The target is glucokinase from Zymomonas mobilis (UniProt P21908): MEIVAIDIGGTHARFSIAEVSNGRVLSLGEETTFKTAEHASLQLAWERFGEKLGRPLPRAAAIAWAGPVHGEVLKLTNNPWVLRPATLNEKLDIDTHVLINDFGAVAHAVAHMDSSYLDHICGPDEALPSDGVITILGPGTGLGVAHLLRTEGRYFVIETEGGHIDFAPLDRLEDKILARLRERFRRVSIERIISGPGLGNIYEALAAIEGVPFSLLDDIKLWQMALEGKDNLAEAALDRFCLSLGAIAGDLALAQGATSVVIGGGVGLRIASHLPESGFRQRFVSKGRFERVMSKIPVKLITYPQPGLLGAAAAYANKYSEVE

The starting binder is a nanobody: EVQLVESGGRLVRTGGSLRLSCAASGNRMASMAMGWFRQAPGKEREVVAAITWGGYYTWHADFVKGRFTISRDNAKNTVYLQMNSLKPEDTAVYYCAAGSVYETLSEYDYWGQGTQVTVSS

The two are predicted to dock like this:
Amino acid sequence: MEIVAIDIGGTHARFSIAEVSNGRVLSLGEETTFKTAEHASLQLAWERFGEKLGRPLPRAAAIAWAGPVHGEVLKLTNNPWVLRPATLNEKLDIDTHVLINDFGAVAHAVAHMDSSYLDHICGPDEALPSDGVITILGPGTGLGVAHLLRTEGRYFVIETEGGHIDFAPLDRLEDKILARLRERFRRVSIERIISGPGLGNIYEALAAIEGVPFSLLDDIKLWQMALEGKDNLAEAALDRFCLSLGAIAGDLALAQGATSVVIGGGVGLRIASHLPESGFRQRFVSKGRFERVMSKIPVKLITYPQPGLLGAAAAYANKYSEVE
Amino acid sequence: EVQLVESGGRLVRTGGSLRLSCAASGNRMASMAMGWFRQAPGKEREVVAAITWGGYYTWHADFVKGRFTISRDNAKNTVYLQMNSLKPEDTAVYYCAAGSVYETLSEYDYWGQGTQVTVSS
């Protein structure tokens, strides 16, 4: 059957026709992207998508939403759209829908993703286990955290706000970084470190600790400097980013009893070539007497473009498709 | 597994110059403080110079101040010690070390195997 898959962020929304059958996503059509500021509502963008395709839209929708999905009224920062789940079917003239958090969509995508889209980072170089817990984290504008339980031929996605747990320093430089960041944020969540803006937070802290004047840089320029190796301090910040990502990925895996870990998000793709060269692995496995257990956990990187649309379609298939 | 490997140590005459290099492998060390140490036979190991992760702060022991300069290139994962106006008293095995901070000897967690510098009269 055909459905409309939608990935709604703050400034952009992406639409595609998906074909789903027997709990699987068979195909995704060409993506159409709308700027949310240019359309007054989801309904108007939906209508524009139908006009662009020159056909009636399917009577089913799968929506990945970049925010909390529980409540009567859903809003996002920097998005004028207001969603009311109770009236969504009526307003779009559809029979069925799913509505999930954007990182929950990433987790659904991982459950359906071909292994060719999961690049090896560290640990055993083998496919994701068919049973067990997969811990999924994705640095981007913030830090997404989700868990995927596979068991008895089924899977369940556990959406979390795990990016908001506390940053825990593991050496004296990180003690100093934490002290500096507390002056700005009072409580320092791990998202203050492990996110696109997080590199800037680390860079500023390192500069302050060294007593060095620094210019305010936008995140794009700072990331470019760090990845191209054009500035010692930017590279130091990137190295600390990778160390902290390893530490928190390991903590989450240990807490959830994970058998594998998957890294996603736009920042994850940017740092892919740096992770194996960094202290990521050492921080991931350094869990005291559990080091040997942690060393047996494969860590993979999502390379699938735009996993949110795949994940939305997968969530619909999982809810409304019968398993053969 | 981090490994620090020093190179460039050799025999030089008094007044000569030498540049030591320390290459890190296994992991990038861009966010670590780095130091150079030396140990002559029968003497205790002593700090020669230290440098912070960004390279903006350096420290040099009084006995080498003005003659030795520590520097780093994080893109190459390498730390250097430029040694000028060498004296016979500079004869020692030189070690590279890395730690999260540089304020005490106990904060250096990783050590190289050393490179021999010999200064003849």
């Amino acid at each position: 059957m055909e459905i409309v898959a939608i990935d709604i962020g703050g400034t952009h929304a992406r639409f595609s026709i998906a074909e789903v059958s027997n709990g699987r996503v068979l195909s995704l059509g060409e993506e159409t992207t709308f700027k949310t500021a240019e359309h007054a509502s989801l309904q108007l963008a939906w209508e524009r998508f139908g006009e662009k395709l020159g056909r009636p839209l399917p009577r089913a929708a799968a929506i990945a939403w970049a925010g909390p999905v529980h409540g009567e009224v859903l809003k996002l920062t920097n998005n004028p759209w207001v969603l009311r789940p109770a009236t969504l079917n009526e307003k779009l003239d559809i029979d069925t829908h799913v509505l999930i958090n954007d990182f929950g969509a990433v987790a659904h995508a991982v459950a359906h993703m071909d292994s060719s889209y999961l690049d090896h980072i560290c640990g055993p170089d083998e496919a994701l286990p068919s049973d067990g817990v997969i811990t999924i984290l994705g640095p981007g504008t913030g830090l997404g955290v989700a868990h995927l339980l596979r068991t008895e031929g089924r899977y369940f996605v556990i959406e979390t706000e795990g990016g908001h747990i506390d940053f825990a320093p593991l050496d004296r430089l990180e003690d100093k970084i934490l002290a500096r960041l507390r002056e700005r944020f009072r409580r320092v969540s791990i998202e203050r470190i492990i996110s696109g803006p997080g590199l800037g937070n680390i860079y500023e802290a390192l500069a302050a600790i060294e007593g060095v004047p620094f210019s305010l840089l936008d995140d794009i320029k700072l990331w470019q400097m760090a990845l191209e190796g054009k500035d010692n301090l930017a590279e130091a910040a990137l190295d600390r980013f990778c160390l902290s990502l390893g530490a928190i990925a390991g903590d989450l895996a240990l807490a959830q009893g994970a058998t594998s870990v998957v890294i996603g998000g736009g920042v994850g793709l940017r740092i892919a070539s740096h992770l194996p060269e960094s202290g990521f692995r050492q921080r991931f496995v350094s869990k005291g007497r559990f080091e040997r257990v942690m060393s047996k956990i494969p860590v993979k990187l999502i390379t699938y473009p735009q996993p949110g649309l795949l994940g939305a379609a997968a969530a619909y298939a999982n809810k409304y498709s019968e398993v053969e | 597994e981090v490994q620090l490997v020093e190179s460039g140590g050799r025999l030089v005459r008094t007044g000569g110059s030498l540049r030591l290099s320390c290459a890190a492998s296994g992991n990038r060390m861009a966010s670590m403080a780095m130091g150079w140490f030396r140990q002559a036979p029968g003497k205790e190991r002593e700090v020669v110079a230290a440098i912070t992760w960004g390279g903006y702060y350096t420290w040099h022991a009084d006995f080498v101040k003005g003659r030795f300069t520590i520097s780093r290139d994080n893109a190459k994962n390498t730390v250097y010690l430029q040694m000028n106006s060498l004296k016979p008293e500079d004869t020692a095995v030189y070690y590279c070390a890395a730690g999260s901070v540089y304020e005490t000897l106990s904060e250096y967690d990783y050590w190289g195997q050393g490179t021999q510098v010999t200064v003849s009269s």

Residues are numbered sequentially along each chain, not by an antibody scheme. The site is largely helical, with a hydrophobic patch (Leu173, Leu206, Ile209, Ala236) among basic residues (Arg172, Lys176, Arg240) and acidic ones (Glu210, Glu235, Asp239, Glu277). The binder's CDR1 loop lies near target Glu235 and Glu277, CDR2 covers the patch and Glu210, and CDR3 faces Arg172. All structures and outcomes here are computed, and none has been measured.

## Candidate 1: R28L and T52N

Binder Arg28 forms salt bridges with target Glu235 and Glu277, while binder Thr52 hydrogen-bonds to target Glu210. Replacing them with leucine and asparagine is predicted to diminish binding greatly. No reliable pose emerges. Losing the positive charge is a plausible cause, though either replacement could contribute.

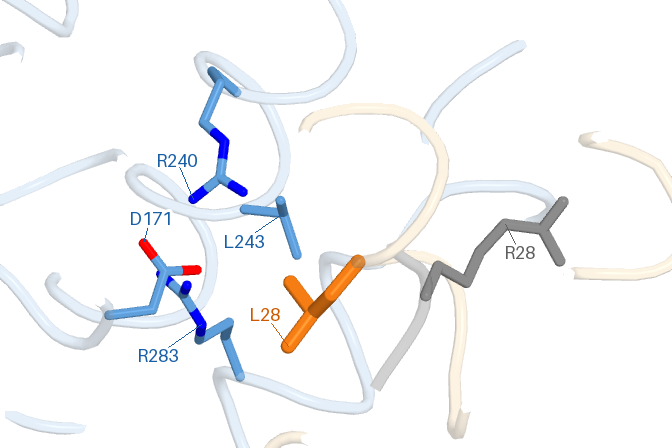
R28L near target Asp171, Arg240, Leu243 and Arg283, with the old binder overlaid on the new pose (old side chain gray, new orange, target blue). In every panel, a dashed line is a polar contact in that particular model; the text goes by what most predictions agree on, which may be fewer bonds.

## Candidate 2: S31D and T52G

Binder Ser31 rests against target Ala236 and hydrogen-bonds to Asp239 and Arg240. It becomes aspartate, while Thr52, the partner of target Glu210, becomes glycine. Predicted affinity decreases sharply, and the binder's placement is uncertain. Aspartate may be repelled by target Asp239, and glycine has no hydroxyl to offer Glu210.

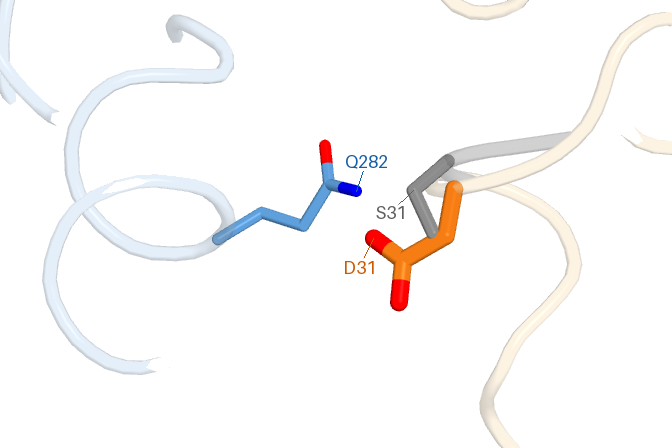
S31D and target Gln282, with the old binder overlaid on the new pose.

## Candidate 3: M32Y and T52S

Binder Met32, which only grazes target Arg240, becomes tyrosine, and Thr52 becomes serine beside target Glu210. Predicted binding is improved, making this candidate the incumbent, the design on which further replacements are made.

Ser52 keeps the hydrogen bond to target Glu210, which now also bonds to binder Trp53 and the Tyr56 backbone. Tyr32 lightly brushes target Asp239, Arg240 and Leu243, while binder Glu103 loses its salt bridge to target Arg172. The smaller serine may let CDR2 settle closer, but the two replacements' effects cannot be separated.

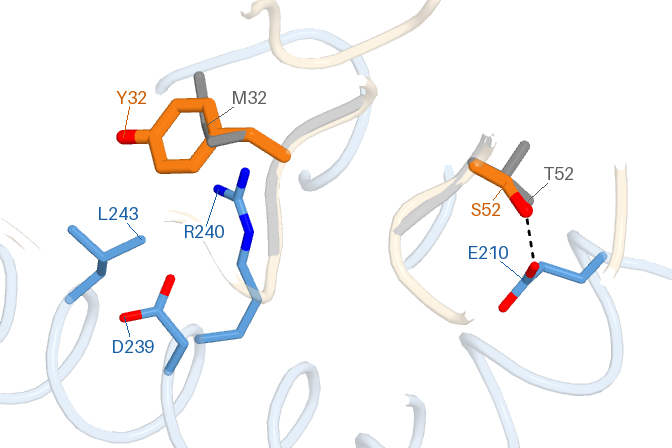
T52S and M32Y with target Glu210, Asp239, Arg240 and Leu243.

## Candidate 4: N27T and R28K

Threonine replaces binder Asn27, which lies against target Ser278, and lysine replaces Arg28 between target Glu235 and Glu277. The result is a much poorer predicted binder.

Thr27 hydrogen-bonds to the backbone of target Gly279. Lys28 retains the salt bridge to target Glu277 but not Glu235, and binder Ser31 loses some of its contacts. Arginine's broad guanidinium group may span the acids in a way lysine cannot, although Thr27 could share the blame.

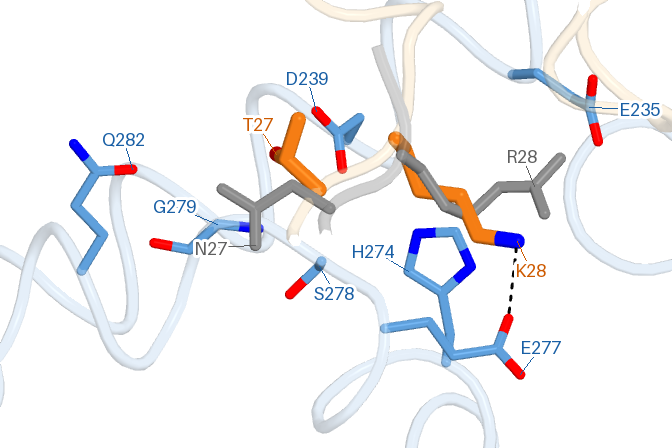
R28K and N27T with target Glu235, Glu277, Ser278 and Gly279.

## Candidate 5: R28E

Here binder Arg28 alone changes, presenting glutamate to target Glu235 and Glu277. The predicted effect is strongly negative, with no dependable pose. Repulsion has probably taken the place of the salt bridges.

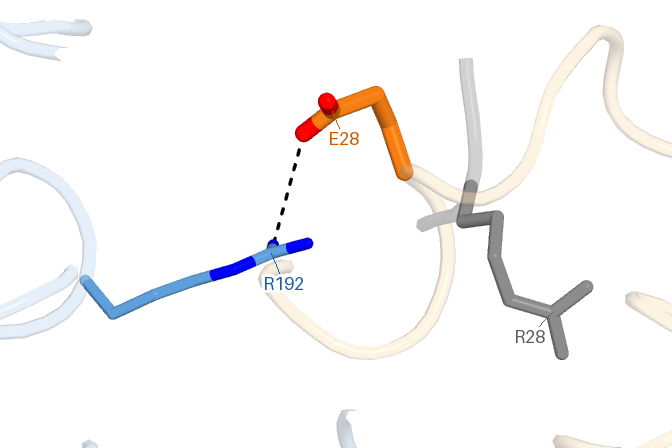
R28E and target Arg192, with the old binder overlaid on the new pose.

## Candidate 6: E107V

Binder Glu107 lies against target Arg172 and forms a salt bridge with it. With valine there, predicted binding is greatly reduced. The complex is poorly defined, which suggests that this charge pair helps anchor CDR3.

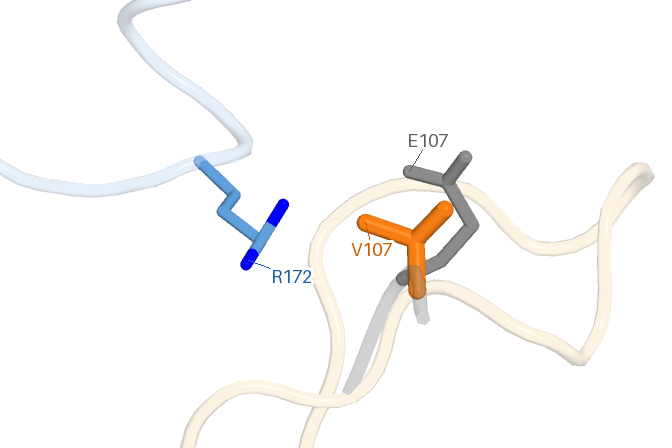
E107V and target Arg172, with the old binder overlaid on the new pose.

## Candidate 7: S31A and S100E

Alanine replaces binder Ser31 beside target Asp239 and Arg240, and glutamate replaces Ser100, which touches target Asp171. Predicted affinity decreases steeply, and the new contacts cannot be trusted. An acid next to target Asp171 may be unfavorable, while alanine's share is unknown.

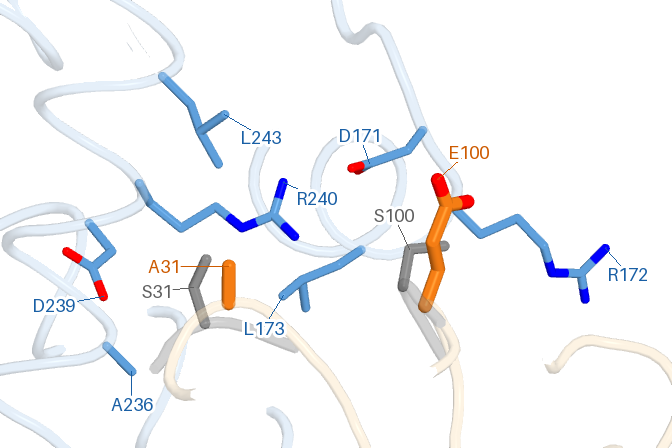
S31A and S100E with target Asp171, Arg172, Asp239 and Arg240.

## Candidate 8: S52T and E103W

Binder Ser52, bonded to target Glu210, returns to threonine. Glu103, in slight contact with target Arg172 and Lys176, becomes tryptophan. This pair is predicted to diminish binding severely and yields no convincing pose. Since the starting design accommodates threonine, the likelier cause is trading an acid for a bulky ring near basic residues.

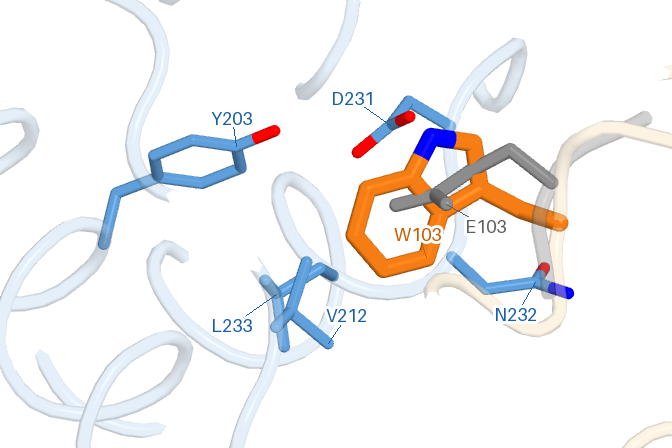
E103W near target Tyr203, Val212 and Leu233, with the old binder overlaid on the new pose.

## Candidate 9: S31G and V101W

Glycine removes the side chain that binder Ser31 extends toward target Ala236, Asp239 and Arg240. Tryptophan replaces Val101, which contacts target Arg172, Leu173 and Lys176. This is a far better predicted binder and becomes the incumbent.

Trp101 keeps valine's partners and also reaches target Ile209, while Gly31 preserves the backbone hydrogen bonds to target Asp239 and Arg240. Binder Tyr32 settles against target Leu243, and binder Glu103 regains its salt bridge, though Trp53 loses its hydrogen bond to target Glu210. Fuller coverage of the hydrophobic patch may explain the gain, as may a closer fit of CDR1.

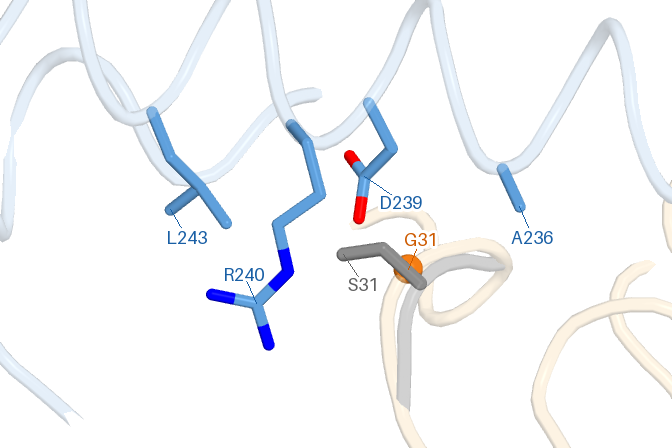
S31G with target Ala236, Asp239, Arg240 and Leu243.

## Candidate 10: W53Y

Binder Trp53 nestles among target Leu173, Leu206, Ile209, Glu210 and Ala236. With tyrosine in its place, predicted binding is much reduced and the pose is unreliable. A smaller, more polar ring probably fills this patch less well.

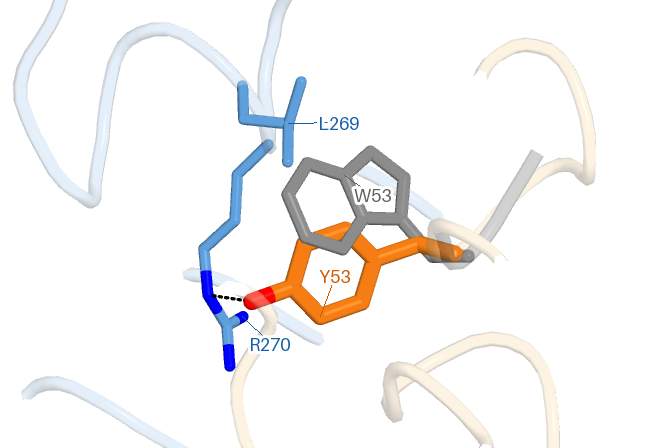
W53Y near target Leu269 and Arg270, with the old binder overlaid on the new pose.

## Candidate 11: N27Q

Binder Asn27, next to target Ser278, is lengthened to glutamine. Predicted binding is essentially unchanged, so the incumbent stays. Gln27 additionally reaches target Gly279, and binder Ala30 meets target Asp239, but these contacts apparently add little.

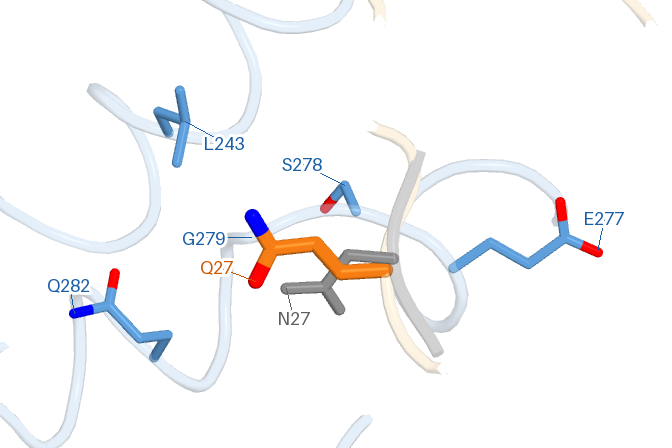
N27Q with target Glu277, Ser278, Gly279 and Gln282.

## Candidate 12: N27Q and W53E

The same glutamine beside target Ser278 now accompanies glutamate in place of binder Trp53 on the hydrophobic patch. The predicted effect is heavily negative, leaving no credible pose. Because N27Q alone is neutral, the likely cause is putting a charge where a large ring covered nonpolar surface.

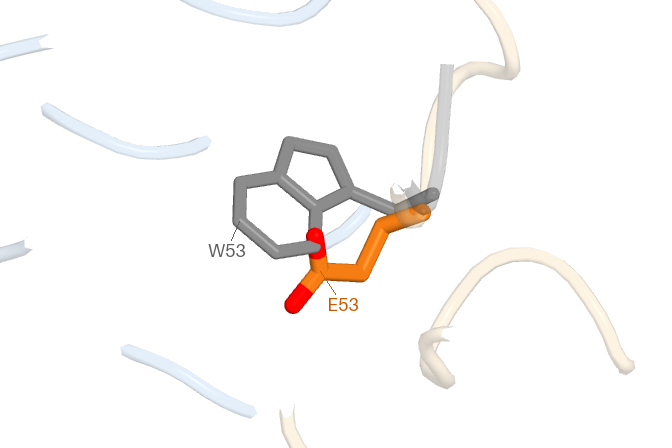
W53E, with the old binder overlaid on the new pose and no target residue close enough to draw.

## Candidate 13: N27Q and Y56G

Glutamine again replaces binder Asn27 near target Ser278, while glycine replaces Tyr56, which lies against target Glu210, Val212 and Leu233. Predicted affinity increases, and both replacements pass into the incumbent.

Gln27 touches target Ser278 and Gly279, and the Gly56 backbone hydrogen-bonds to target Glu210. Binder Tyr57 now leans on that glutamate, and binder Trp53 gains hydrogen bonds to it and to the backbone of target Leu206. Given the neutral result for N27Q alone, Y56G probably drives the gain, perhaps by freeing CDR2 to fit more closely.

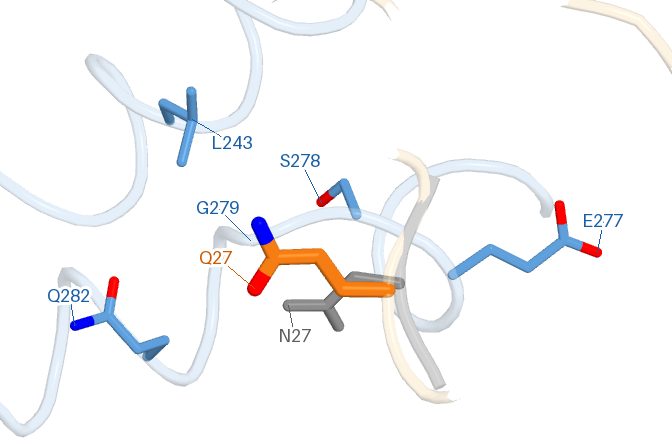
N27Q with target Leu243, Glu277, Ser278, Gly279 and Gln282.

## Candidate 14: G31E and E107D

Binder Gly31, whose backbone bonds to target Asp239 and Arg240, becomes glutamate. Glu107, paired with target Arg172, shortens to aspartate. Predicted binding is drastically reduced, with no trustworthy pose. Glutamate may crowd or repel target Asp239, and aspartate may fall short of Arg172.

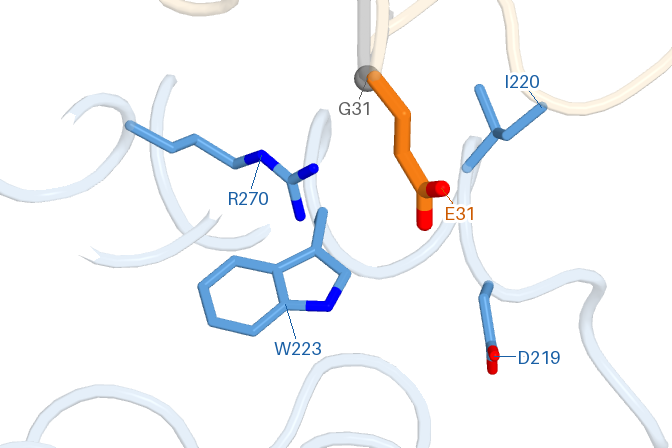
G31E near target Asp219, Ile220, Trp223 and Arg270, with the old binder overlaid on the new pose.

## What the predictions favor

Candidate 13 is the best overall and a far better predicted binder than the start. It carries N27Q, S31G, M32Y, T52S, Y56G and V101W: EVQLVESGGRLVRTGGSLRLSCAASGQRMAGYAMGWFRQAPGKEREVVAAISWGGGYTWHADFVKGRFTISRDNAKNTVYLQMNSLKPEDTAVYYCAAGSWYETLSEYDYWGQGTQVTVSS

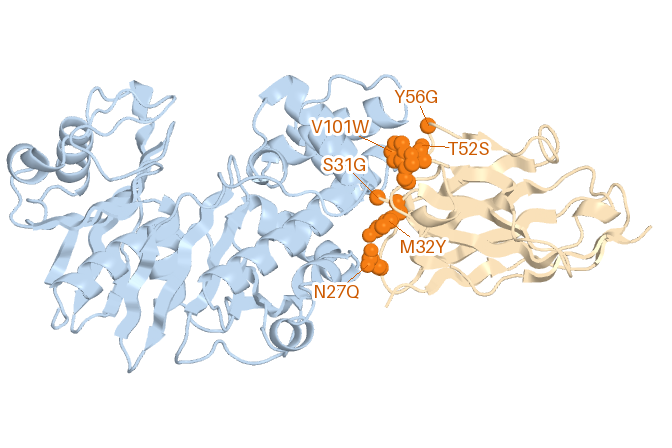
The final complex, with the target pale blue, the binder pale orange and side chains that differ from the start as orange spheres.

The predictions favor a hydrophobic center flanked by complementary charges. Single replacements give the clearest support to binder Trp53 on the nonpolar patch, Arg28 against target Glu235 and Glu277, and binder Glu107 against target Arg172.

Paired replacements favor large aromatics at binder positions 32 and 101, along with small residues where the loops approach the target: Gly31, Ser52 and Gly56. Their individual contributions are less certain. Position 27 accepts asparagine or glutamine.

The changes to avoid are removing or reversing the flanking charges, shrinking or charging binder Trp53, and probably adding acids at binder positions 31 and 100 or a bulky ring at 103. Even a conservative swap, such as tyrosine for tryptophan at 53, can carry a large predicted cost.